Replacements in a minibinder against bacterial ribosomal protein uS17

The target is the bacterial small ribosomal subunit protein uS17.

Target sequence: MKKRLEGTVVSDRMDKTRVVLVTRSRIHPMYHKELKKSERYKVDDPRNESRTGDRILIEECRPLSREKHWRLLKVIKSNVDYDGTVEDNLGGGG

Starting minibinder sequence: SKRFWELLDAMLDFIKEFPDEDALRFAIKVSRTEDIDELERYMRDLKRKMRRKKLSKRLRRLFRNVVRAFNEYIEELREEEAANQ

Here is the predicted structure of the unmutated complex.
């Protein structure tokens, strides 16, 4: 069973490769408050379909290199504009 | 650029400990441009926003690493501009 994660592209500077930040929330069992945990991943995007700011779905795959064990499955939300007042989840902002 | 990746690493290390929308926006904006004036404006805005958040001592140390990596990246970009003239 291959794992799937949802994250935000933070860099598209490498050809066919994306740096993706995945943030998860957990409830701390002792304090009962939200804990956020972020991890970075290098993600294979062989058709260069995703851009910095996009929300994407990634899937665990066979190692494509020492650092790439994940691939782009699909772009969930594209063209997230962080230069304006627009919240994340607006496909028209770009 | 080696300095860009060091900056990105420092920024993601900070965001790992302080998941913050302004910090994530900064990471995205910095990744989208190599214009030095824009980058310096983004850093000034980030510093202002982080000061208002009253970061812990540990988070302030991580943020200083971001600023150091940013300054090194800017220096690299300035050297590249000079070499291309």
């Amino acid at each position: 069973m291959k794992k799937r994660l949802e994250g935000t592209v933070v860099s598209d500077r490498m050809d066919k490769t994306r740096v993706v930040l995945v943030t998860r929330s957990r409830i701390h069992p002792m304090y009962h408050k939200e804990l956020k945990k972020s991890e970075r991943y290098k993600v294979d995007d062989p058709r260069n379909e995703s851009r910095t700011g996009d929300r994407i779905l990634i899937e665990e795959c066979r190692p494509l290199s020492r650092e790439k064990h994940w691939r782009l499955l699909k772009v969930i939300k594209s063209n997230v504009d962080y230069d304006g007042t627009v919240e994340d989840n607006l496909g028209g902002g770009g | 650029s080696k300095r860009f990746w060091e900056l990105l690493d420092a920024m993601l290390d900070f965001i790992k400990e302080f998941p913050d929308e302004d910090a994530l926006r900064f990471a995205i904006k910095v990744s989208r441009t190599e214009d030095i004036d824009e980058l310096e404006r983004y850093m000034r805005d980030l510093k202002r926003k982080m000061r208002r958040k009253k970061l812990s001592k540990r988070l302030r140390r991580l943020f200083r690493n971001v600023v150091r990596a940013f300054n090194e990246y800017i220096e690299e970009l300035r050297e590249e501009e000079a070499a291309n003239q």

All structures and changes in binding described here are computational predictions, not laboratory measurements.

The first variant has glutamate in place of Ser31, in the binder's second helix, and scores about level with the starting design. Serine hydrogen-bonds to the backbone of target Val10. Glutamate trades that bond for hydrogen bonds to target Ser11, Thr52 and the backbone of Asp12 and Arg13, plus a salt bridge to target Arg13. It also brings negative charge close to target Asp12, which may offset the additions. The starting design remains the incumbent, the best design so far and the basis of the next variant.

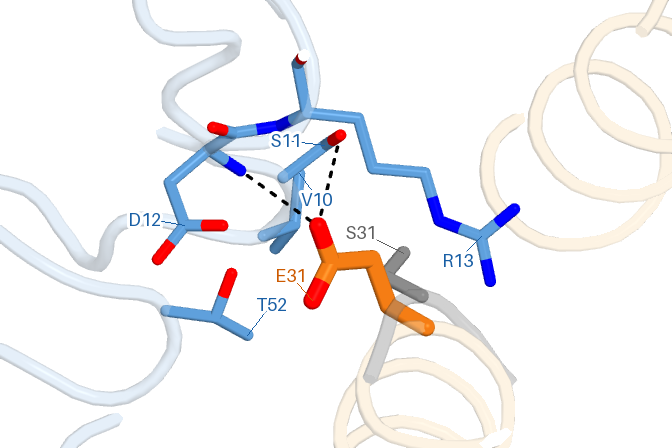
Glutamate (orange) in place of binder Ser31 (gray), with target Val10, Ser11, Asp12, Arg13 and Thr52 in blue. In every panel, a dashed line is a polar contact in that particular model; only those that persist from model to model count as bonds in the text.

Glutamine in place of Phe4, together with glutamate in place of Pro19, is predicted to weaken binding greatly. In the incumbent, Phe4 in the first helix rests against target Arg13, and Pro19 in the following loop lies against target Lys36. The variant cannot be placed reliably on the target, so its new contacts are unknown, and either replacement could be responsible.

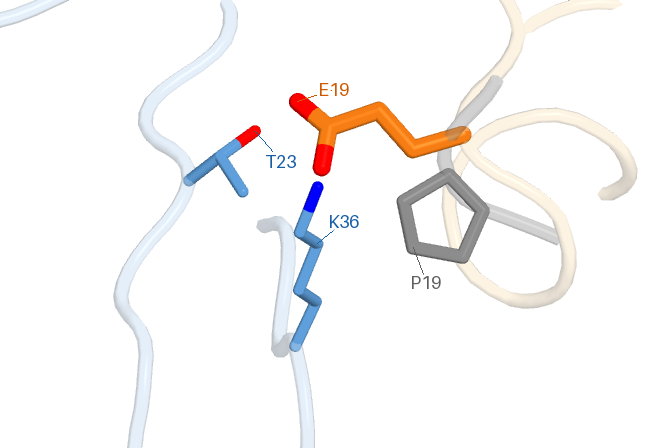
Glutamate in place of binder Pro19, overlaid on the earlier pose near target Thr23 and Lys36.

With tyrosine in place of Leu12, the binder scores far below the incumbent. This first-helix leucine sits against target Val10 and Arg40. No dependable bound structure emerges for the variant, but a plausible inference is that the site suits a moderate aliphatic side chain and has little room for a rigid ring with a polar tip.

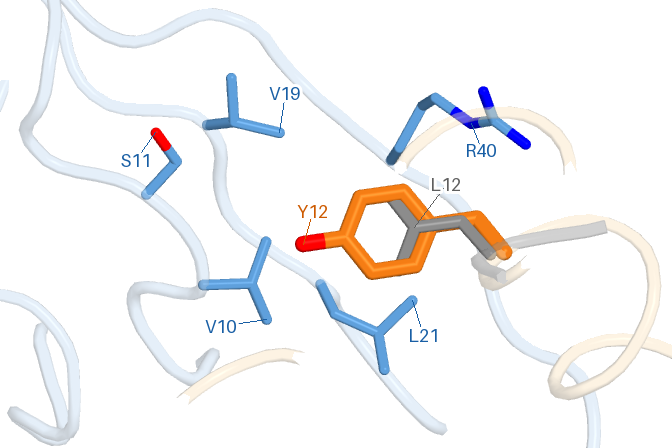
Tyrosine in place of binder Leu12, superimposed on the earlier pose with target Val10, Val19, Leu21 and Arg40.

Arginine in place of binder Asp13 is favored by the calculation. The aspartate, in the first helix, forms a salt bridge with target Arg40, whereas arginine puts a positive charge beside that same residue. Such a change would ordinarily be unfavorable, so the local contacts do not explain the result. Elsewhere, binder Lys29 gains packing against target Tyr82, which may contribute. This variant becomes the incumbent, and binder Arg13, distinct from the target's own Arg13, is carried forward.

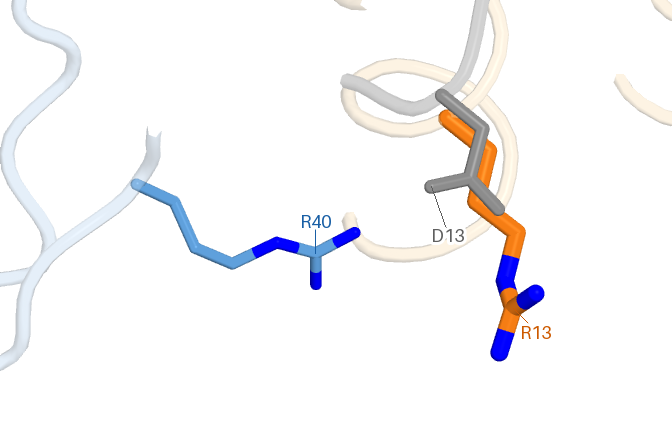
Arginine in place of binder Asp13, beside target Arg40.

A variant with aspartate in place of Phe4 and methionine in place of Ile28 is strongly disfavored. It gives up the ring that meets target Arg13 and the branched second-helix side chain that contacts target Thr52, Gly53 and Tyr82. Aspartate could in principle pair with arginine, but the modelled complex is too uncertain to show this, and the effects of the two replacements cannot be separated.

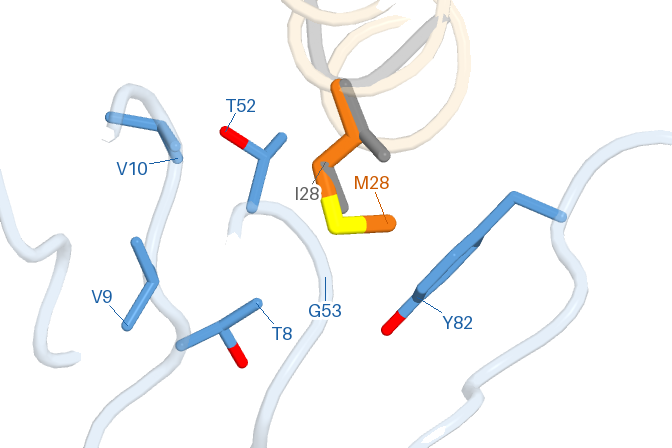
Methionine in place of binder Ile28, laid over the earlier pose near target Val10, Thr52, Gly53 and Tyr82.

Lysine in place of Arg25 leaves predicted binding essentially unchanged. From the second helix, either side chain lies against target Tyr82, consistent with their shared length and positive charge. Binder Lys29 loses a hydrogen bond to the backbone of target Tyr82 at no evident net cost. The incumbent is retained.

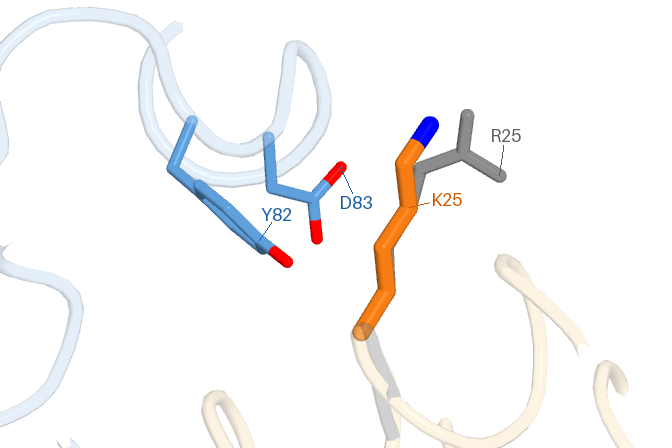
Lysine in place of binder Arg25, with target Tyr82 and Asp83.

Combining methionine in place of Leu8 with histidine in place of binder Arg13 produces a large drop in predicted binding. Both positions are in the first helix, where Leu8 makes a hydrophobic contact with target Val19 and the arginine lies near target Arg40. The variant has no well-defined position on the target. Flexible methionine may fit less snugly than leucine, although the histidine could equally account for the loss.

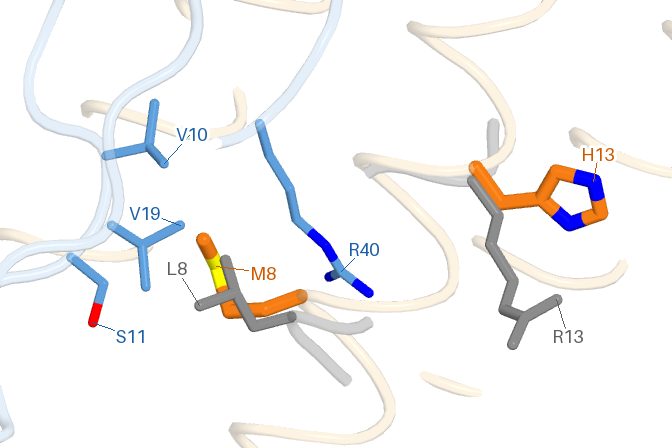
Methionine and histidine in place of binder Leu8 and Arg13, with target Val10, Ser11, Val19 and Arg40.

Lysine in place of Ser31 scores far below the incumbent. Serine's hydrogen bond to the backbone of target Val10 puts it close to the target surface, and no trustworthy arrangement is found for lysine. Length alone seems an insufficient explanation, since glutamate is tolerated here. A positive charge in a confined site near target Arg13 is a likelier difficulty.

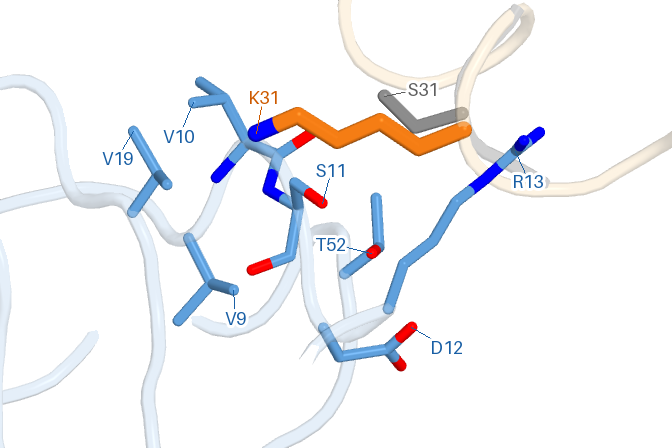
Lysine in place of binder Ser31, overlaid on the earlier pose with target Val10, Ser11, Asp12, Arg13 and Thr52.

The calculation strongly disfavors tryptophan in place of binder Arg13 paired with tyrosine in place of Lys29. Unlike the arginine near target Arg40, tryptophan finds no consistent partner. In the second helix, Lys29 contacts target Tyr82 and Asp83 and hydrogen-bonds to the Tyr82 backbone, while tyrosine only grazes target Tyr82 and Thr85. Binder Arg32 also loses a hydrogen bond to the backbone of target Val80. Neither aromatic ring gains substantial packing, though their shares of the loss are unresolved.

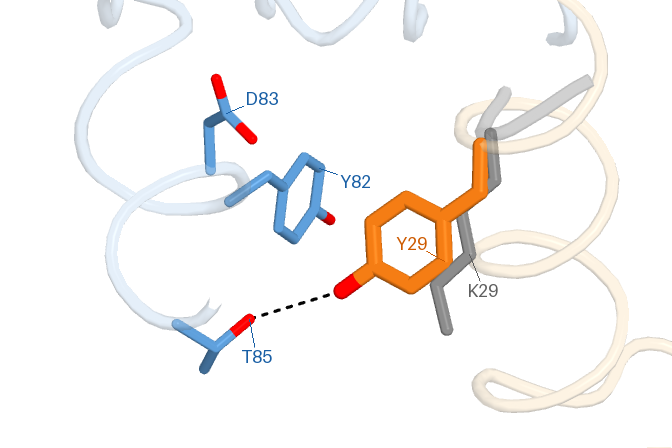
Tyrosine in place of binder Lys29, with target Tyr82, Asp83 and Thr85.

Asparagine in place of Asp9 and isoleucine in place of Pro19 are together predicted to weaken binding sharply. The first-helix salt bridge from Asp9 to target Arg40 becomes a hydrogen bond from a neutral amide. Isoleucine extends the loop's contact from target Lys36 to Thr23 and Lys37, and further packing appears elsewhere, but binder Lys29 and Arg32 lose hydrogen bonds to the target backbone. The lost charge pair or the loss of proline's rigidity may outweigh the added contact.

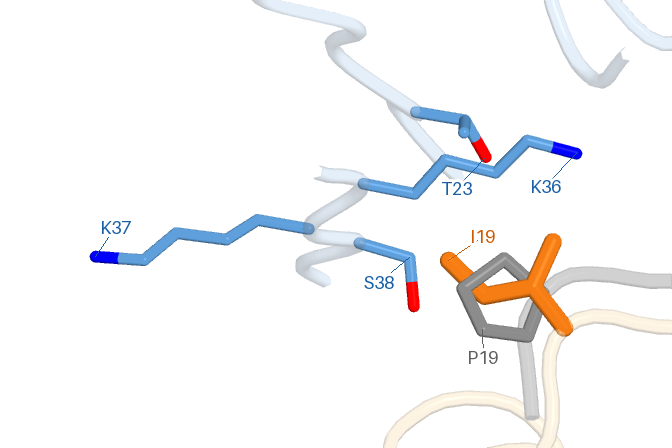
Isoleucine in place of binder Pro19, with target Thr23, Lys36, Lys37 and Ser38.

A variant carrying leucine in place of Glu34 falls far below the incumbent. Glu34, in the loop after the second helix, forms a salt bridge with target Arg13 that leucine cannot make. The variant's binding geometry is unresolved, but the result suggests that this charge pair helps hold the binder in position.

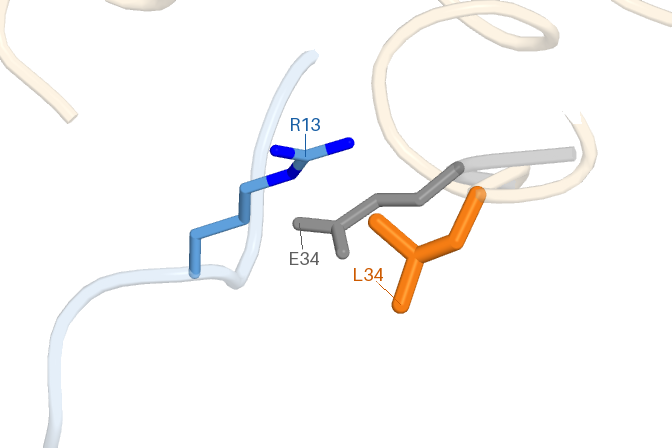
Leucine in place of binder Glu34, superimposed on the earlier pose beside target Arg13.

Tyrosine in place of Ala27 is heavily disfavored by the calculation. The alanine, in the second helix, makes only marginal contact with target Val10, and the variant yields no credible complex. A light contact need not mean spare room, and the much larger ring probably crowds the target or the binder's own helices.

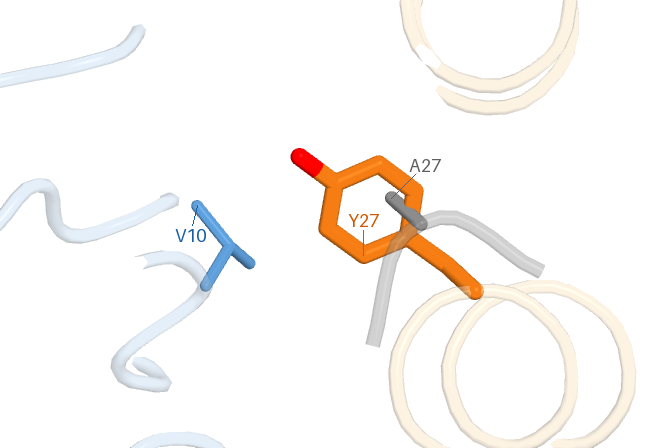
Tyrosine in place of binder Ala27, near target Val10.

With tryptophan in place of Phe4, binding is predicted to weaken. Tryptophan still lies against target Arg13, but other contacts shift. Binder Trp5 loses target Ser11, binder Arg25 moves from target Tyr82 to Val86, and binder Lys29 loses its bond to the Tyr82 backbone, while binder Ser31 gains a hydrogen bond to target Thr52. The larger ring appears to preserve the local interaction at some expense to the wider fit.

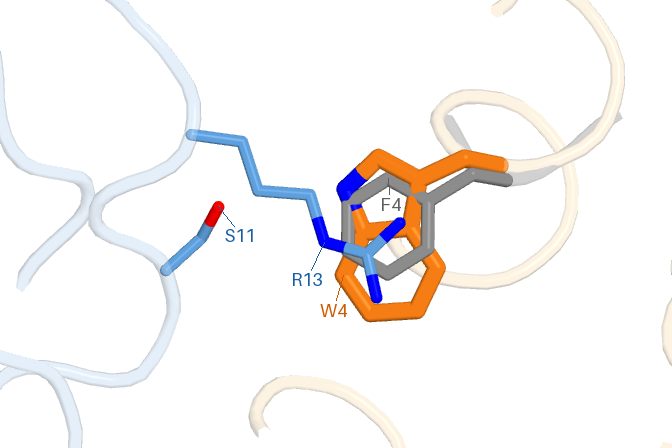
Tryptophan in place of binder Phe4, with target Ser11 and Arg13.

Asparagine in place of Lys16, combined with valine in place of Arg25, scores far below the incumbent. Lys16 in the first helix forms a salt bridge with target Glu39, whereas asparagine merely brushes target Lys37, Ser38 and Glu39. Valine does not maintain arginine's contact with target Tyr82, and binder Lys29 also disengages from that residue, although binder Leu24 gains contact with target Leu21. Both new side chains may be too short, but neither is tested alone.

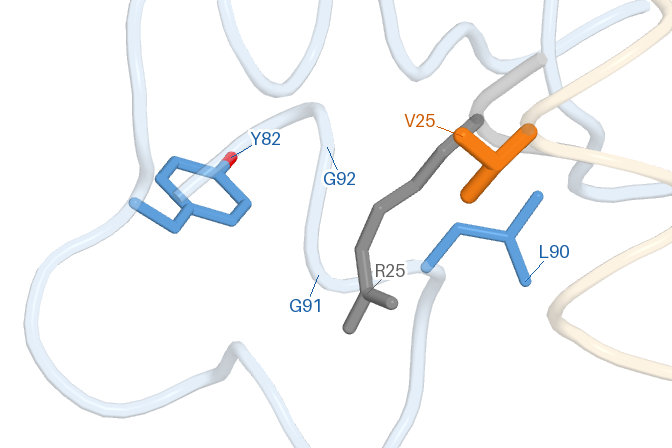
Valine in place of binder Arg25, with target Tyr82, Leu90, Gly91 and Gly92.

Aspartate in place of Ser31 is predicted to strengthen binding. Serine's bond to the target Val10 backbone gives way to hydrogen bonds with target Ser11, Thr52 and the Asp12 backbone, and a salt bridge with target Arg13. The gain comes despite the nearby charge of target Asp12 and lost contacts from binder Lys29 and Arg32 to target Tyr82 and Val80. Glutamate makes similar contacts without benefit, so the shorter acid may fit with less strain, although glutamate was assessed in the starting design. This variant becomes the incumbent.

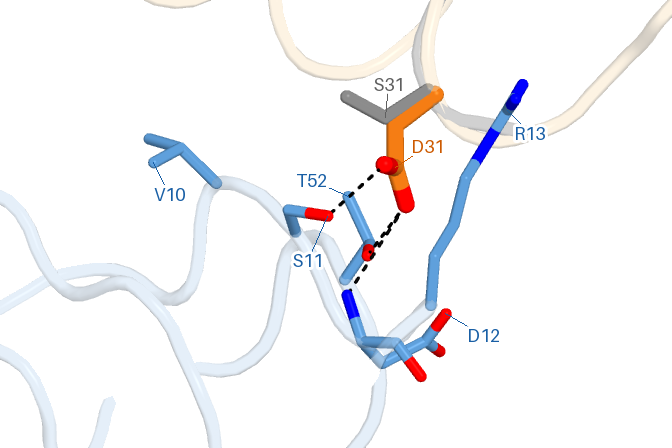
Aspartate in place of binder Ser31, with target Val10, Ser11, Asp12, Arg13 and Thr52.

Valine in place of Phe4 is strongly disfavored, and its position on the target cannot be established. Valine is hydrophobic but lacks the reach and flat face that phenylalanine offers target Arg13, and it is less suited to a helix. Taken with the milder loss for tryptophan, this suggests a preference for an aromatic ring of phenylalanine's size.

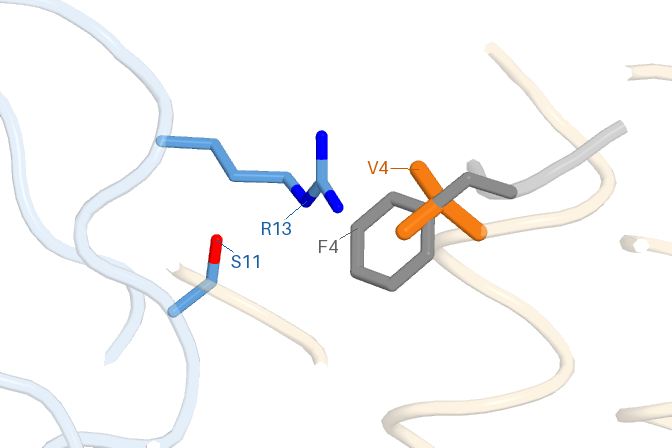
Valine in place of binder Phe4, with target Ser11 and Arg13.

Putting arginine in place of Leu12 greatly weakens predicted binding. No reliable complex is obtained, but arginine would presumably bring charge against hydrophobic Val10 and positive Arg40, the target residues that leucine contacts. Like tyrosine, it is larger and more polar than leucine, which may explain both results.

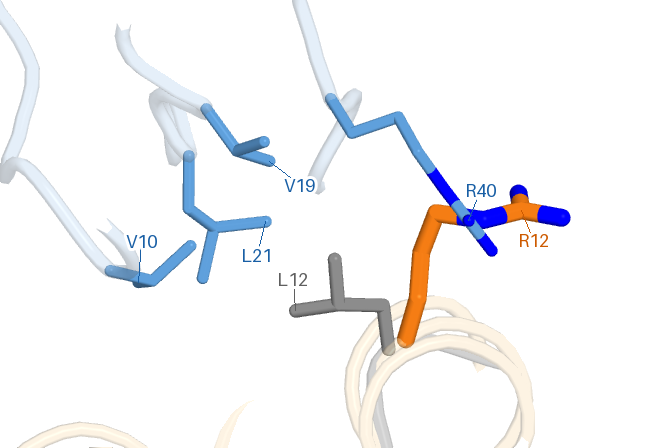
Arginine in place of binder Leu12, laid over the earlier pose with target Val10, Val19, Leu21 and Arg40.

A variant with glutamate in place of Lys16 and phenylalanine in place of Arg25 scores above the incumbent. Glutamate exchanges lysine's salt bridge to target Glu39 for one to target Arg40, hydrogen-bonds to that arginine's backbone, and lies along target Ser38 and Glu39. Arg25 has no persistent contact in the incumbent, whereas phenylalanine settles against target Tyr82. Binder Pro19 also gains contact with target Lys37. Either the new charge pair or the aromatic packing could supply the gain, and both replacements are kept.

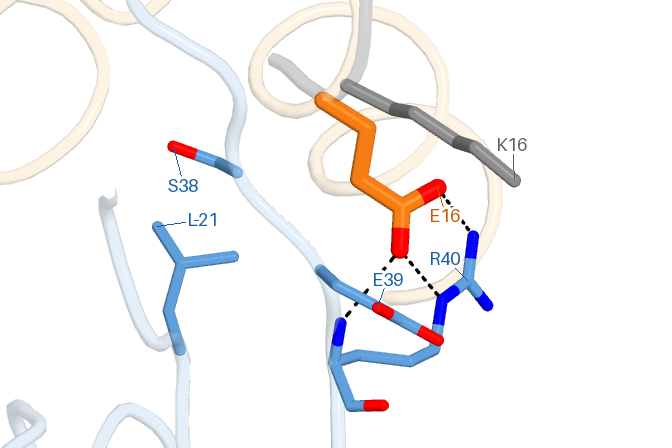
Glutamate in place of binder Lys16, with target Leu21, Ser38, Glu39 and Arg40.

The best design overall carries arginine in place of Asp13, glutamate in place of Lys16, phenylalanine in place of Arg25 and aspartate in place of Ser31. It scores far above the starting design, and its interface is predicted with confidence.

Final sequence: SKRFWELLDAMLRFIEEFPDEDALFFAIKVDRTEDIDELERYMRDLKRKMRRKKLSKRLRRLFRNVVRAFNEYIEELREEEAANQ

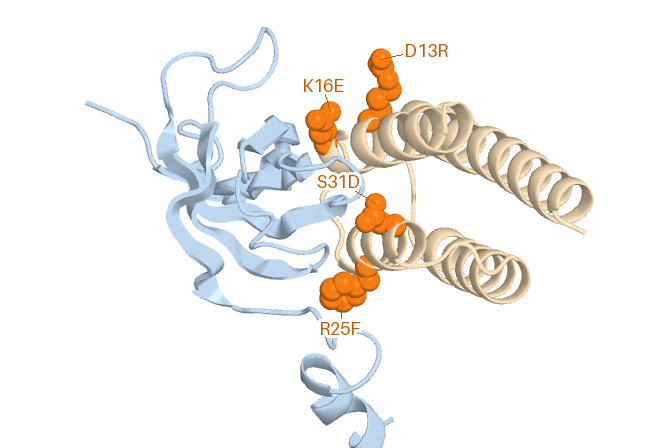
The final complex, with the target pale blue, the binder pale orange and side chains that differ from the start as orange spheres.

The predictions favor a binder that surrounds two target arginines with acidic and nonpolar side chains. Target Arg13 is best served by phenylalanine at binder position 4, glutamate at 34 and aspartate at 31, which also bonds to target Ser11 and Thr52. Target Arg40 pairs with binder Asp9 and Glu16, although neither acid is tested alone. Binder Leu8, Leu12 and Ile15 cover target Val19, Val10 and Leu21, respectively. Binder Phe25 and Ile28 meet target Tyr82, and Pro19 meets target Lys36 and Lys37, with support only from paired replacements. Arginine is preferred to aspartate at binder position 13, for reasons the contacts leave open.

The calculations argue against bulkier, more polar residues at binder position 12, a large ring at 27, a positive charge at 31, loss of the acid at 34, and either a smaller side chain or a larger ring at 4. They favor side chains matched in size and charge to their sites, and additional contacts alone do not reliably improve predicted binding.